# A minibinder on the surface of phosphoglycerate mutase

The binder covered a varied surface of phosphoglycerate mutase from an Acidobacteriota bacterium: a polar pocket lined with arginines, flanked by a stretch rich in aromatic residues and a loop bearing a tryptophan. All structures and binding effects described here were computed, and none were measured.

Target sequence: MIYLIRHGQTAGNAERVVQAPDTPLSAHGSRQAERLGARLADAGLTRIIASDYPRARQTAAALAPDRTVPLEVTPLLRERDLGQLRGRPYAEVEHQFYGPEHDPPGGETWDLFRERVAAAWAHIGASADAGSATVAVVTHGLVCRALAEFHLALEPGESAPAWFPNASVTHIDPTPPWTLRLAASVSHLADL

Starting binder, 63 residues: SEDFSEEEIRELKREFYQIMEMAAASGQPDPEMIEIAEEMEDSGDDPEVLRAIRRFLFRKMID

Co-folded model of the target and the binder:
């Protein structure tokens, strides 16, 4: 099984500001990560692969309290680099986002971002397909969406999820065609 | 004022309705989403409503 996870809430998510790379989890985000750890405690995780950004690393740490599960961090799982748009309020930048030729100064075009996500998925898929692996993948909102749109198989009649809540869990078959079995579950967060 | 193409309007609405369905299925209400849904019912193609949807979708997806 592959468990796809978006990191817990940050102050940038709560305040609606494009986040810098070093933005940590909020207090609420840390509680979400604890609930996520409890949910996956009996999942038999053999490996964790996370974005190297602190918010993803903090979330991933909750999945392996005593460092009992190997943790790999990688820049391949970083959120789309919005370059000079970082630190700006969402209301100032969101209109640029929806164009297919969106090219944030100092950041990634959609094409460059999608190429990087494809490379991340190739690495994850190879790790999960290598026998009895149970892999947790901790990443960001746009990465989750790109994976679901371009790399996962959907059950008949299903659409790719438009939304992956902070600290949500998505279940994916660990072999091609990587069928999405449970989309963006937040059942572990119901009381937060 | 900003003009939205018919394709842009269709995509914004499609994604917004999908998030509404996901929120209902998971018991995750969002006051902003509920307010936008009411405004869509009254003025679905109003550019201000479409901009509110776009901001909402951005907030849900980014980072």
């Amino acid at each position: 099984m592959i468990y796809l996870i978006r990191h817990g809430q940050t102050a940038g998510n709560a305040e609606r500001v494009v986040q810098a790379p070093d933005t940590p989890l909020s207090a609420h985000g840390s509680r979400q990560a604890e609930r996520l750890g409890a949910r996956l405690a009996d999942a038999g995780l053999t490996r964790i692969i996370a974005s190297d950004y602190p918010r993803a690393r903090q979330t991933a740490a909750a999945l392996a309290p005593d460092r009992t599960v190997p943790l790999e961090v990688t820049p391949l799982l970083r959120e789309r680099d919005l370059g000079q748009l970082r630190g700006r309020p969402y209301a100032e930048v969101e209109h640029q986002f929806y164009g297919p030729e969106h090219d944030p100064p100092g950041g990634e075009t959609w094409d460059l971002f999608r190429e990087r996500v494809a490379a991340a998925w190739a690495h994850i898929g190879a790790s999960a397909d290598a026998g009895s692996a149970t892999v947790a993948v901790v990443t960001h909102g746009l990465v989750c969406r790109a994976l679901a749109e371009f790399h996962l198989a959907l059950e008949p009649g299903e659409s790719a999820p438009a939304w992956f809540p902070n600290a949500s869990v998505t279940h994916i078959d660990p072999t091609p065609p990587w069928t999405l079995r449970l989309a963006a579950s937040v059942s572990h967060l119901a009381d937060l | 004022s900003e003009d939205f193409s018919e394709e842009e309007i269709r995509e914004l609405k499609r994604e917004f309705y999908q998030i509404m369905e996901m929120a209902a299925a998971s018991g995750q209400p969002d006051p902003e989403m509920i307010e936008i849904a009411e405004e869509m019912e009254d003025s679905g193609d109003d550019p201000e409503v479409l901009r509110a949807i776009r901001r909402f979708l951005f907030r849900k997806m980014i980072d």

The binder's helix 1 lay along the target's A160 to W163, while helix 3 ran past the target's Y90 to Y98 and led a short tail into the pocket. Each step mutated the incumbent, the best design up to that point. Mutations always refer to binder residues.

## Helix 1, helix 3 and the tail

The first step combined E15->S, Q28->N and K60->M, and the result was expected to be a weaker binder. Binder E15 had formed a salt bridge with target R145 and touched A162, whereas the short serine held neither. Asparagine gave up Q28's contact with target V186. Methionine still lay against target W163 but lacked K60's backbone hydrogen bond to R6. Any of these losses could have mattered, and the starting design stayed.

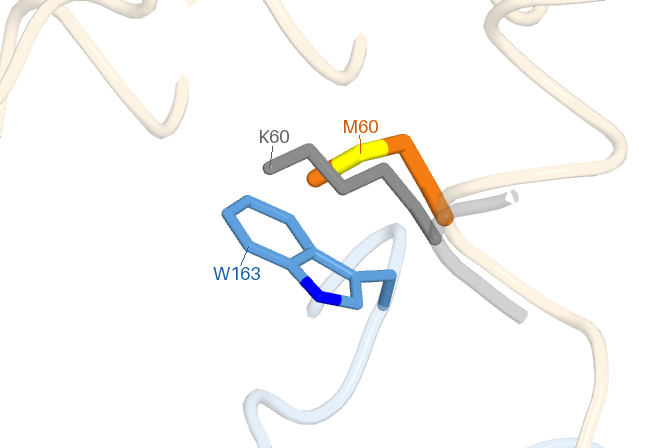
K60->M beside target W163, with the old side chain in gray, the new one in orange and target residues in blue. Each close-up shows one of several predicted models, with close polar atoms joined by dashes; a bond that most other predictions lack is treated as absent in the text.

Together, Q18->M, R54->W and K60->L were predicted to be severely damaging. The model could not place this binder reliably, so only the old contacts offer clues. Binder Q18 had hydrogen-bonded to the target backbone at A160 and A162, R54 had paired with target E94, and K60 had rested on target W163. The more hydrophobic replacements may have removed useful polar chemistry.

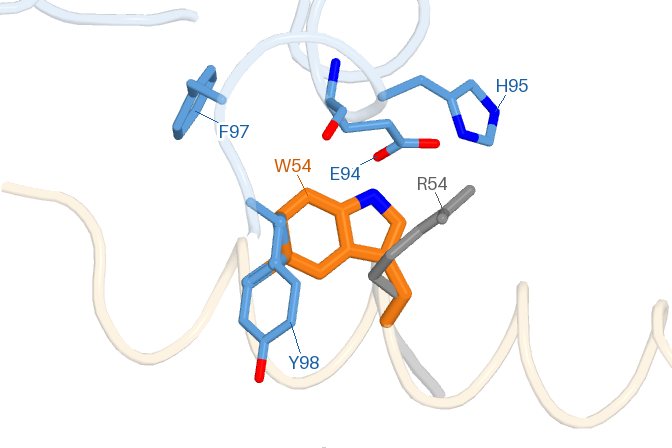
R54->W with target E94, H95, F97 and Y98.

With R55->K and D63->E, the design came out behind in the prediction. In helix 3, lysine kept the contact with target E94 but lost A91. At the tail's tip, D63 had formed a salt bridge with the target's own R55 and backbone hydrogen bonds with R6, H7, E79 and G141. Glutamate kept the bridge but lost those bonds, suggesting that its extra carbon displaced the tail.

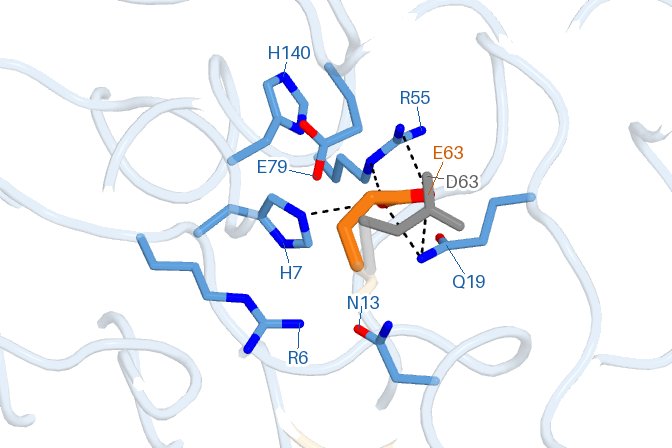
D63->E among target R6, H7, Q19, R55 and E79.

R54->K with I62->L was less likely to bind, by the model. Binder R54 had lain against target E94, H95 and Y98, and I62 against target L82, Y90 and L142. Although both substitutions were conservative, no dependable bound structure emerged, leaving the cause unclear.

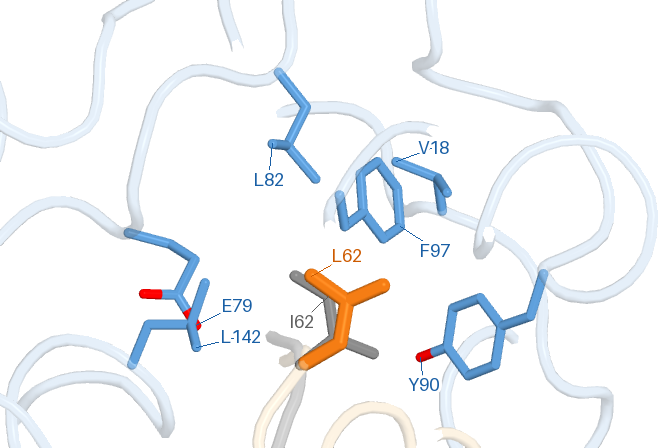
I62->L with target L82, Y90, F97 and L142.

The trio P47->N, R59->L and M61->N was predicted to boost binding and became the incumbent. Binder R59 had sat close to target R16, positive against positive. Leucine removed that pairing, kept Y90 and touched E94. Binder M61 had leaned on target Y98 and R145; asparagine left Y98, met G141 and W163, and hydrogen-bonded to the backbone of A162 and F164. Position 47 had no lasting target contact either way. Relieved repulsion and the new hydrogen bonds are both plausible explanations, but they were not tested separately.

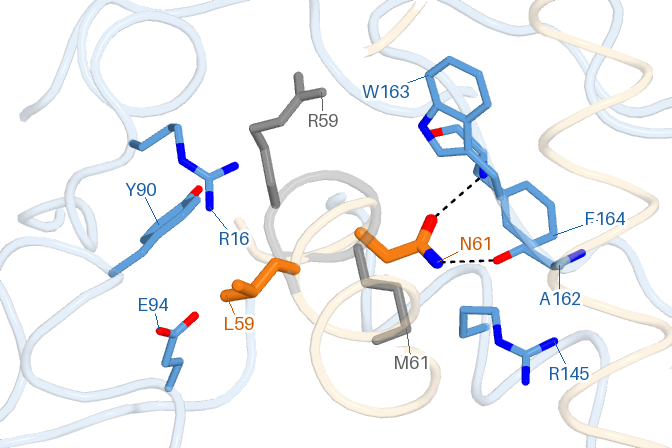
M61->N and R59->L with target R16, Y90, E94, A162, W163 and F164.

Adding A25->K and I62->L was predicted to be advantageous, and both were carried forward. Position 25, in helix 1, made no persistent target contact before or after. In this incumbent, I62 had touched target L82, Y90 and F97; leucine reached L142 in place of F97, and binder F58 gained target Y98. Leucine may have fitted this hydrophobic patch better, though it had also been in the unsuccessful fourth step, with a different partner and background.

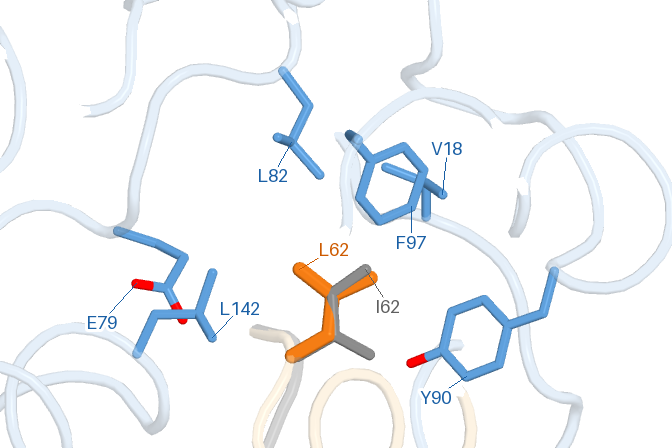
I62->L beside target L82, Y90, F97 and L142.

The model made a design with E15->L, Q18->K and K60->M much less likely to bind. Leucine still touched target A162 but could not pair with R145. Lysine lost Q18's contact with target P161 and its hydrogen bond to the A162 backbone. Since M60 preserved the contacts of K60, the loosened hold of helix 1 seems the likelier cause.

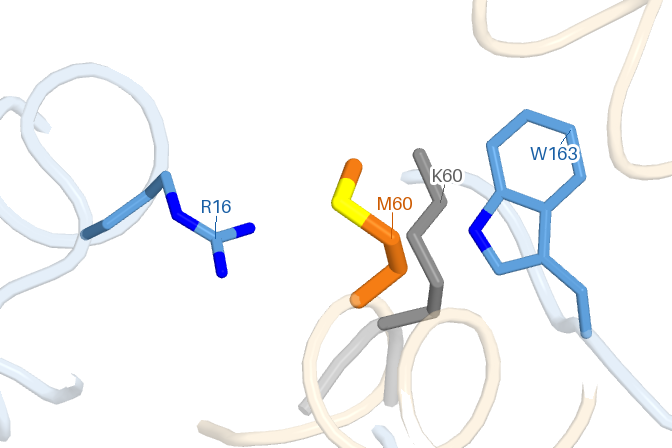
K60->M with target R16 and W163.

## Helix 3 and its neighbours at the target's R145 and A162

On its own, L57->I gave what was expected to be a stronger binder, and it became the incumbent. Leucine had only grazed target A162, and isoleucine grazed both A162 and R145. Such faint contacts do not explain the gain.

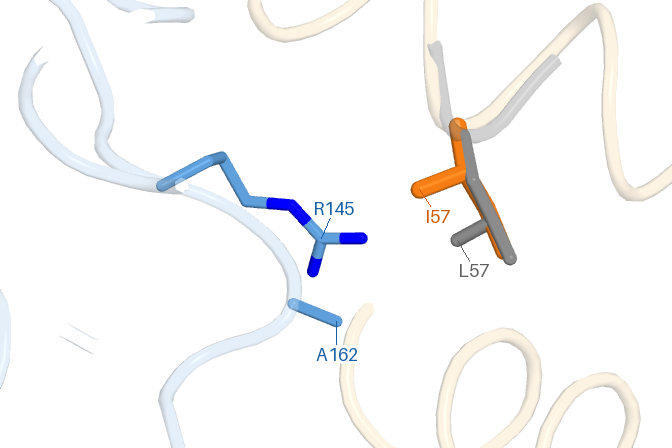
L57->I near target R145 and A162.

I19->L with N61->I was predicted to diminish binding sharply. The bound arrangement was too uncertain to read. Binder I19 had rested against target A162 and W163, while N61 had hydrogen-bonded to the backbone of A162 and F164. An isoleucine side chain cannot make such bonds, a plausible cost, although the reshaping at position 19 may have contributed.

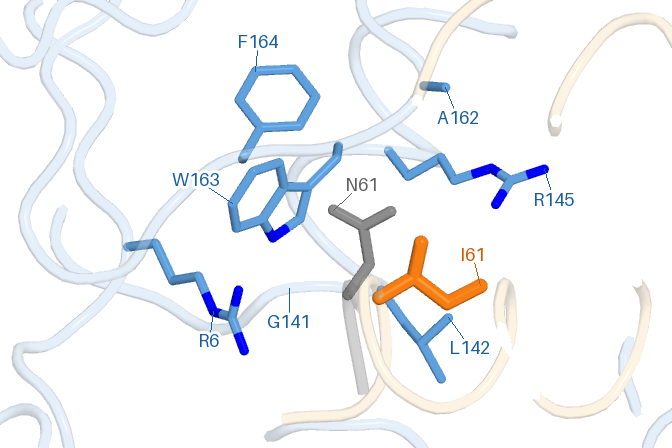
N61->I with target R145, A162, W163 and F164.

## The tail in the polar pocket

K60->Q and D63->K put the design far behind in the prediction. Glutamine retained the contacts with target R6 and W163. Lysine at the tip, however, lost the salt bridge with target R55 and brought a positive charge near target R16. Backbone bonds from binder N61 to target L142 and from binder L62 to target R6 also disappeared. Reversing the charge in an arginine-lined pocket probably unsettled the tail.

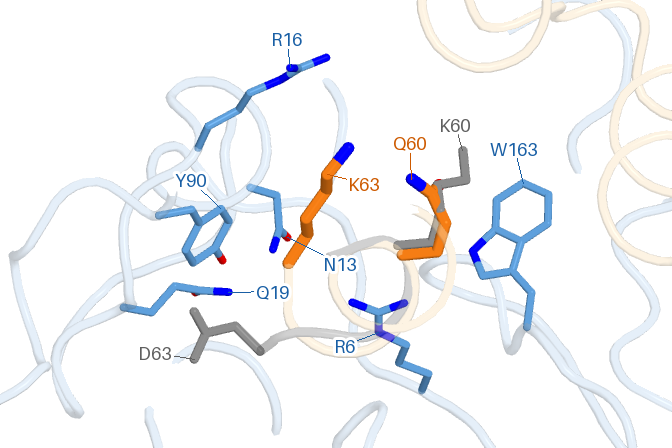
D63->K and K60->Q with target R6, N13, R16, Y90 and W163, the old binder laid onto the new pose.

D63->Q alone was expected to make a weaker binder. Glutamine kept the backbone bonds to target R6, H7 and E79 and added hydrogen bonds to V17 and Y90. It lost the R55 salt bridge and the backbone bond to G141. Aspartate's charge and fit apparently outweighed both the new bonds and the drawback of sitting near the acidic target E79.

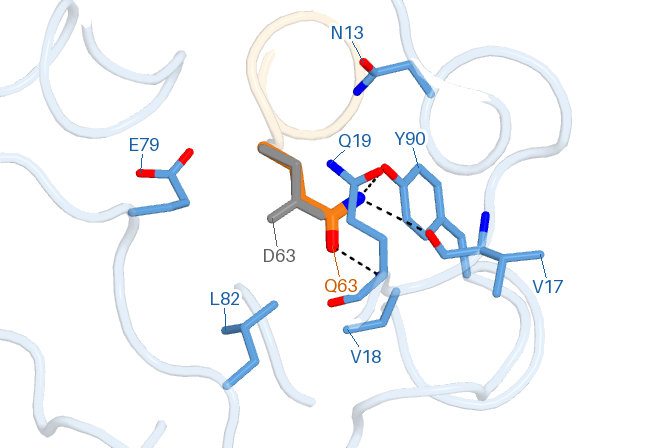
D63->Q among target V17, V18, Q19, E79 and Y90.

## The hydrophobic faces of helices 1 and 3

The pair I19->Y and L59->N was predicted to be damaging. Tyrosine kept I19's contact with target W163 but lost A162, perhaps because its ring fitted poorly there. Asparagine stayed against target Y90, as leucine had, and added a hydrogen bond to E94. That bond was not enough to put the pair ahead.

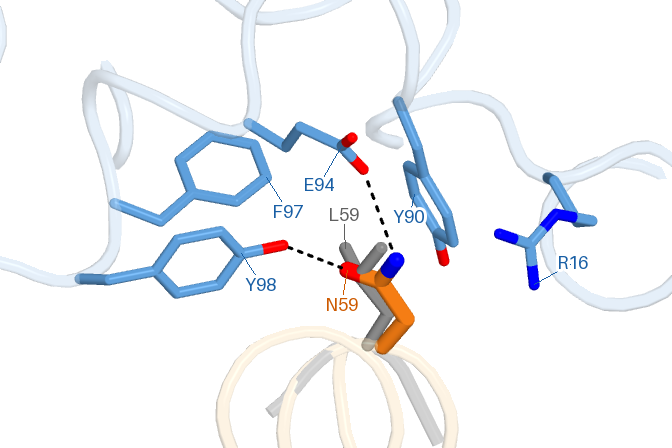
L59->N with target R16, Y90 and E94.

R54->E with F58->S yielded what was expected to be a far weaker binder. By now binder R54 only brushed target Y98, G99 and P100, and glutamate brushed just Y98. Binder F58 had nestled among target F97, Y98, W110 and L142, of which serine reached only F97. Emptying that hydrophobic cradle was probably the main cost, though the charge reversal was not isolated.

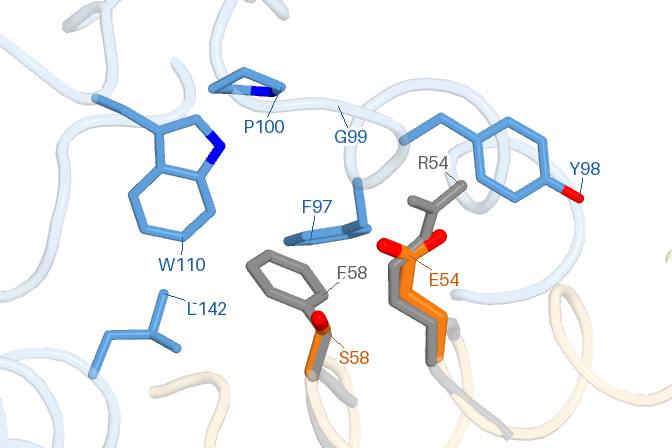
F58->S and R54->E with target F97, Y98, W110 and L142.

Binding was predicted to diminish greatly with E15->V and I19->V. V15 touched target A162 but lacked the R145 salt bridge, and the shortened V19 held W163 while losing A162. Binder R14 also let go of target S159, suggesting that helix 1 had loosened more widely.

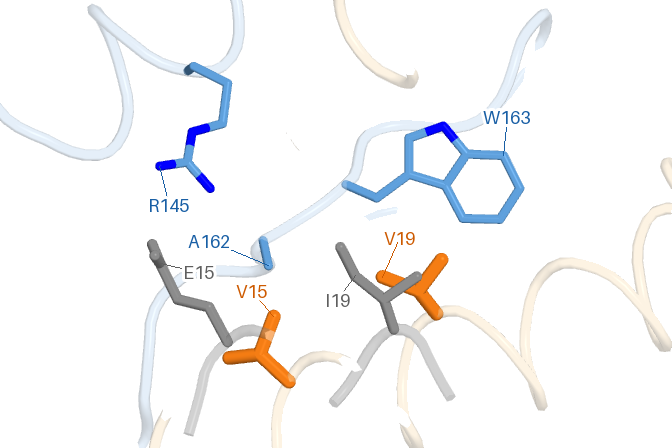
I19->V and E15->V with target R145, A162 and W163.

## Charged anchors and the rim of the interface

Swapping acids for amides, E15->Q and D63->N, left the design less likely to bind, by the model. Q15 still touched target A162, and N63 found hydrogen bonds to target V17 and Y90. Yet the salt bridges to target R145 and R55 were gone, as were the tip's backbone bonds to R6 and G141. Because these replacements nearly preserved shape, lost charge is the simplest explanation.

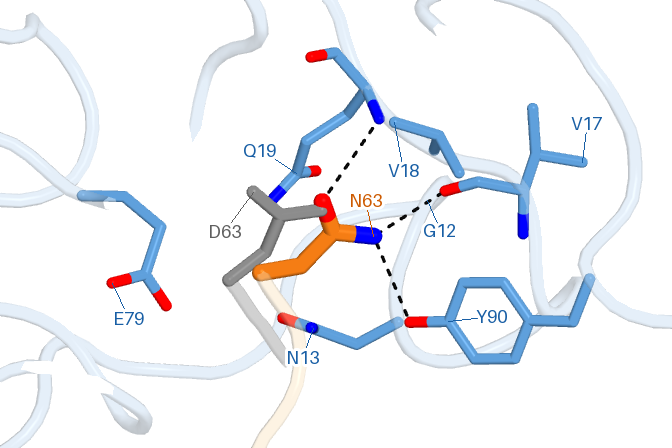
D63->N among target V17, Q19, E79 and Y90.

S26->L was predicted to be tolerated, with essentially no change, so the incumbent stayed. This helix 1 serine had made no regular target contact, whereas leucine reached target W163, P165 and V186. Meanwhile binder R14 lost its hydrogen bond to target S159. The added hydrophobic contact brought no evident net benefit.

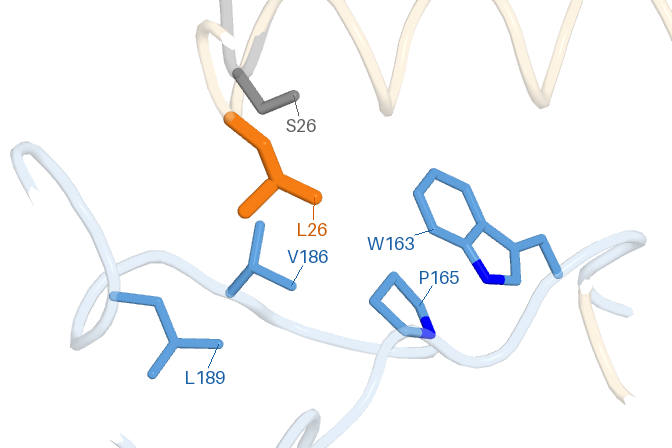
S26->L with target W163, P165 and V186.

## What this target wants from a binder

The best design came from the eighth step and carried A25->K, P47->N, L57->I, R59->L, M61->N and I62->L. It was predicted to bind far better than the starting design, with a confidently modelled interface.

Final binder: SEDFSEEEIRELKREFYQIMEMAAKSGQPDPEMIEIAEEMEDSGDDNEVLRAIRRFIFLKNLD

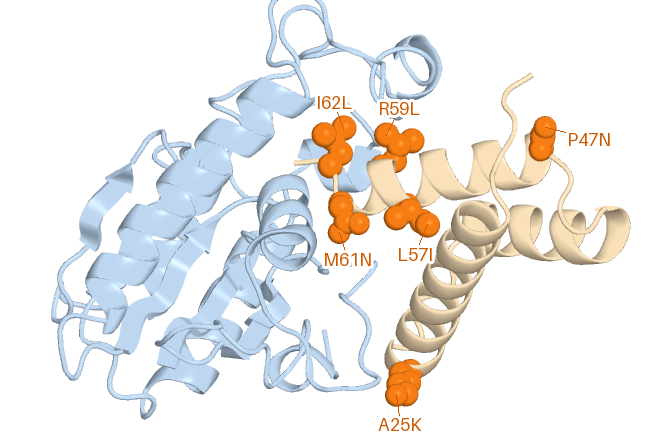
The final complex, with the target in pale blue, the binder in pale orange and side chains that differ from the start as orange spheres.

The predictions favored a tail ending in a short acid, D63, paired with target R55 while the tail's backbone bonded into the pocket. Just before it, they favored a small amide at 61 for the target's A162 and F164 backbone, and leucine at 62 against target L82, Y90 and L142. On helix 3, the preferred design had a large aromatic at 58 for the cradle around target F97 and W110, an uncharged leucine at 59 against target Y90, and isoleucine at 57. On helix 1, it kept an acid at 15 for target R145, an amide at 18 for the A162 backbone, and isoleucine at 19 spanning A162 and W163.

The predictions disfavored neutralizing either acid, lengthening the tip, placing positive charge near target R16, shrinking F58, or replacing I19 or N61. Only the preferences at 57 and 63 had support from single mutations; the rest were inferred from combinations and their contacts.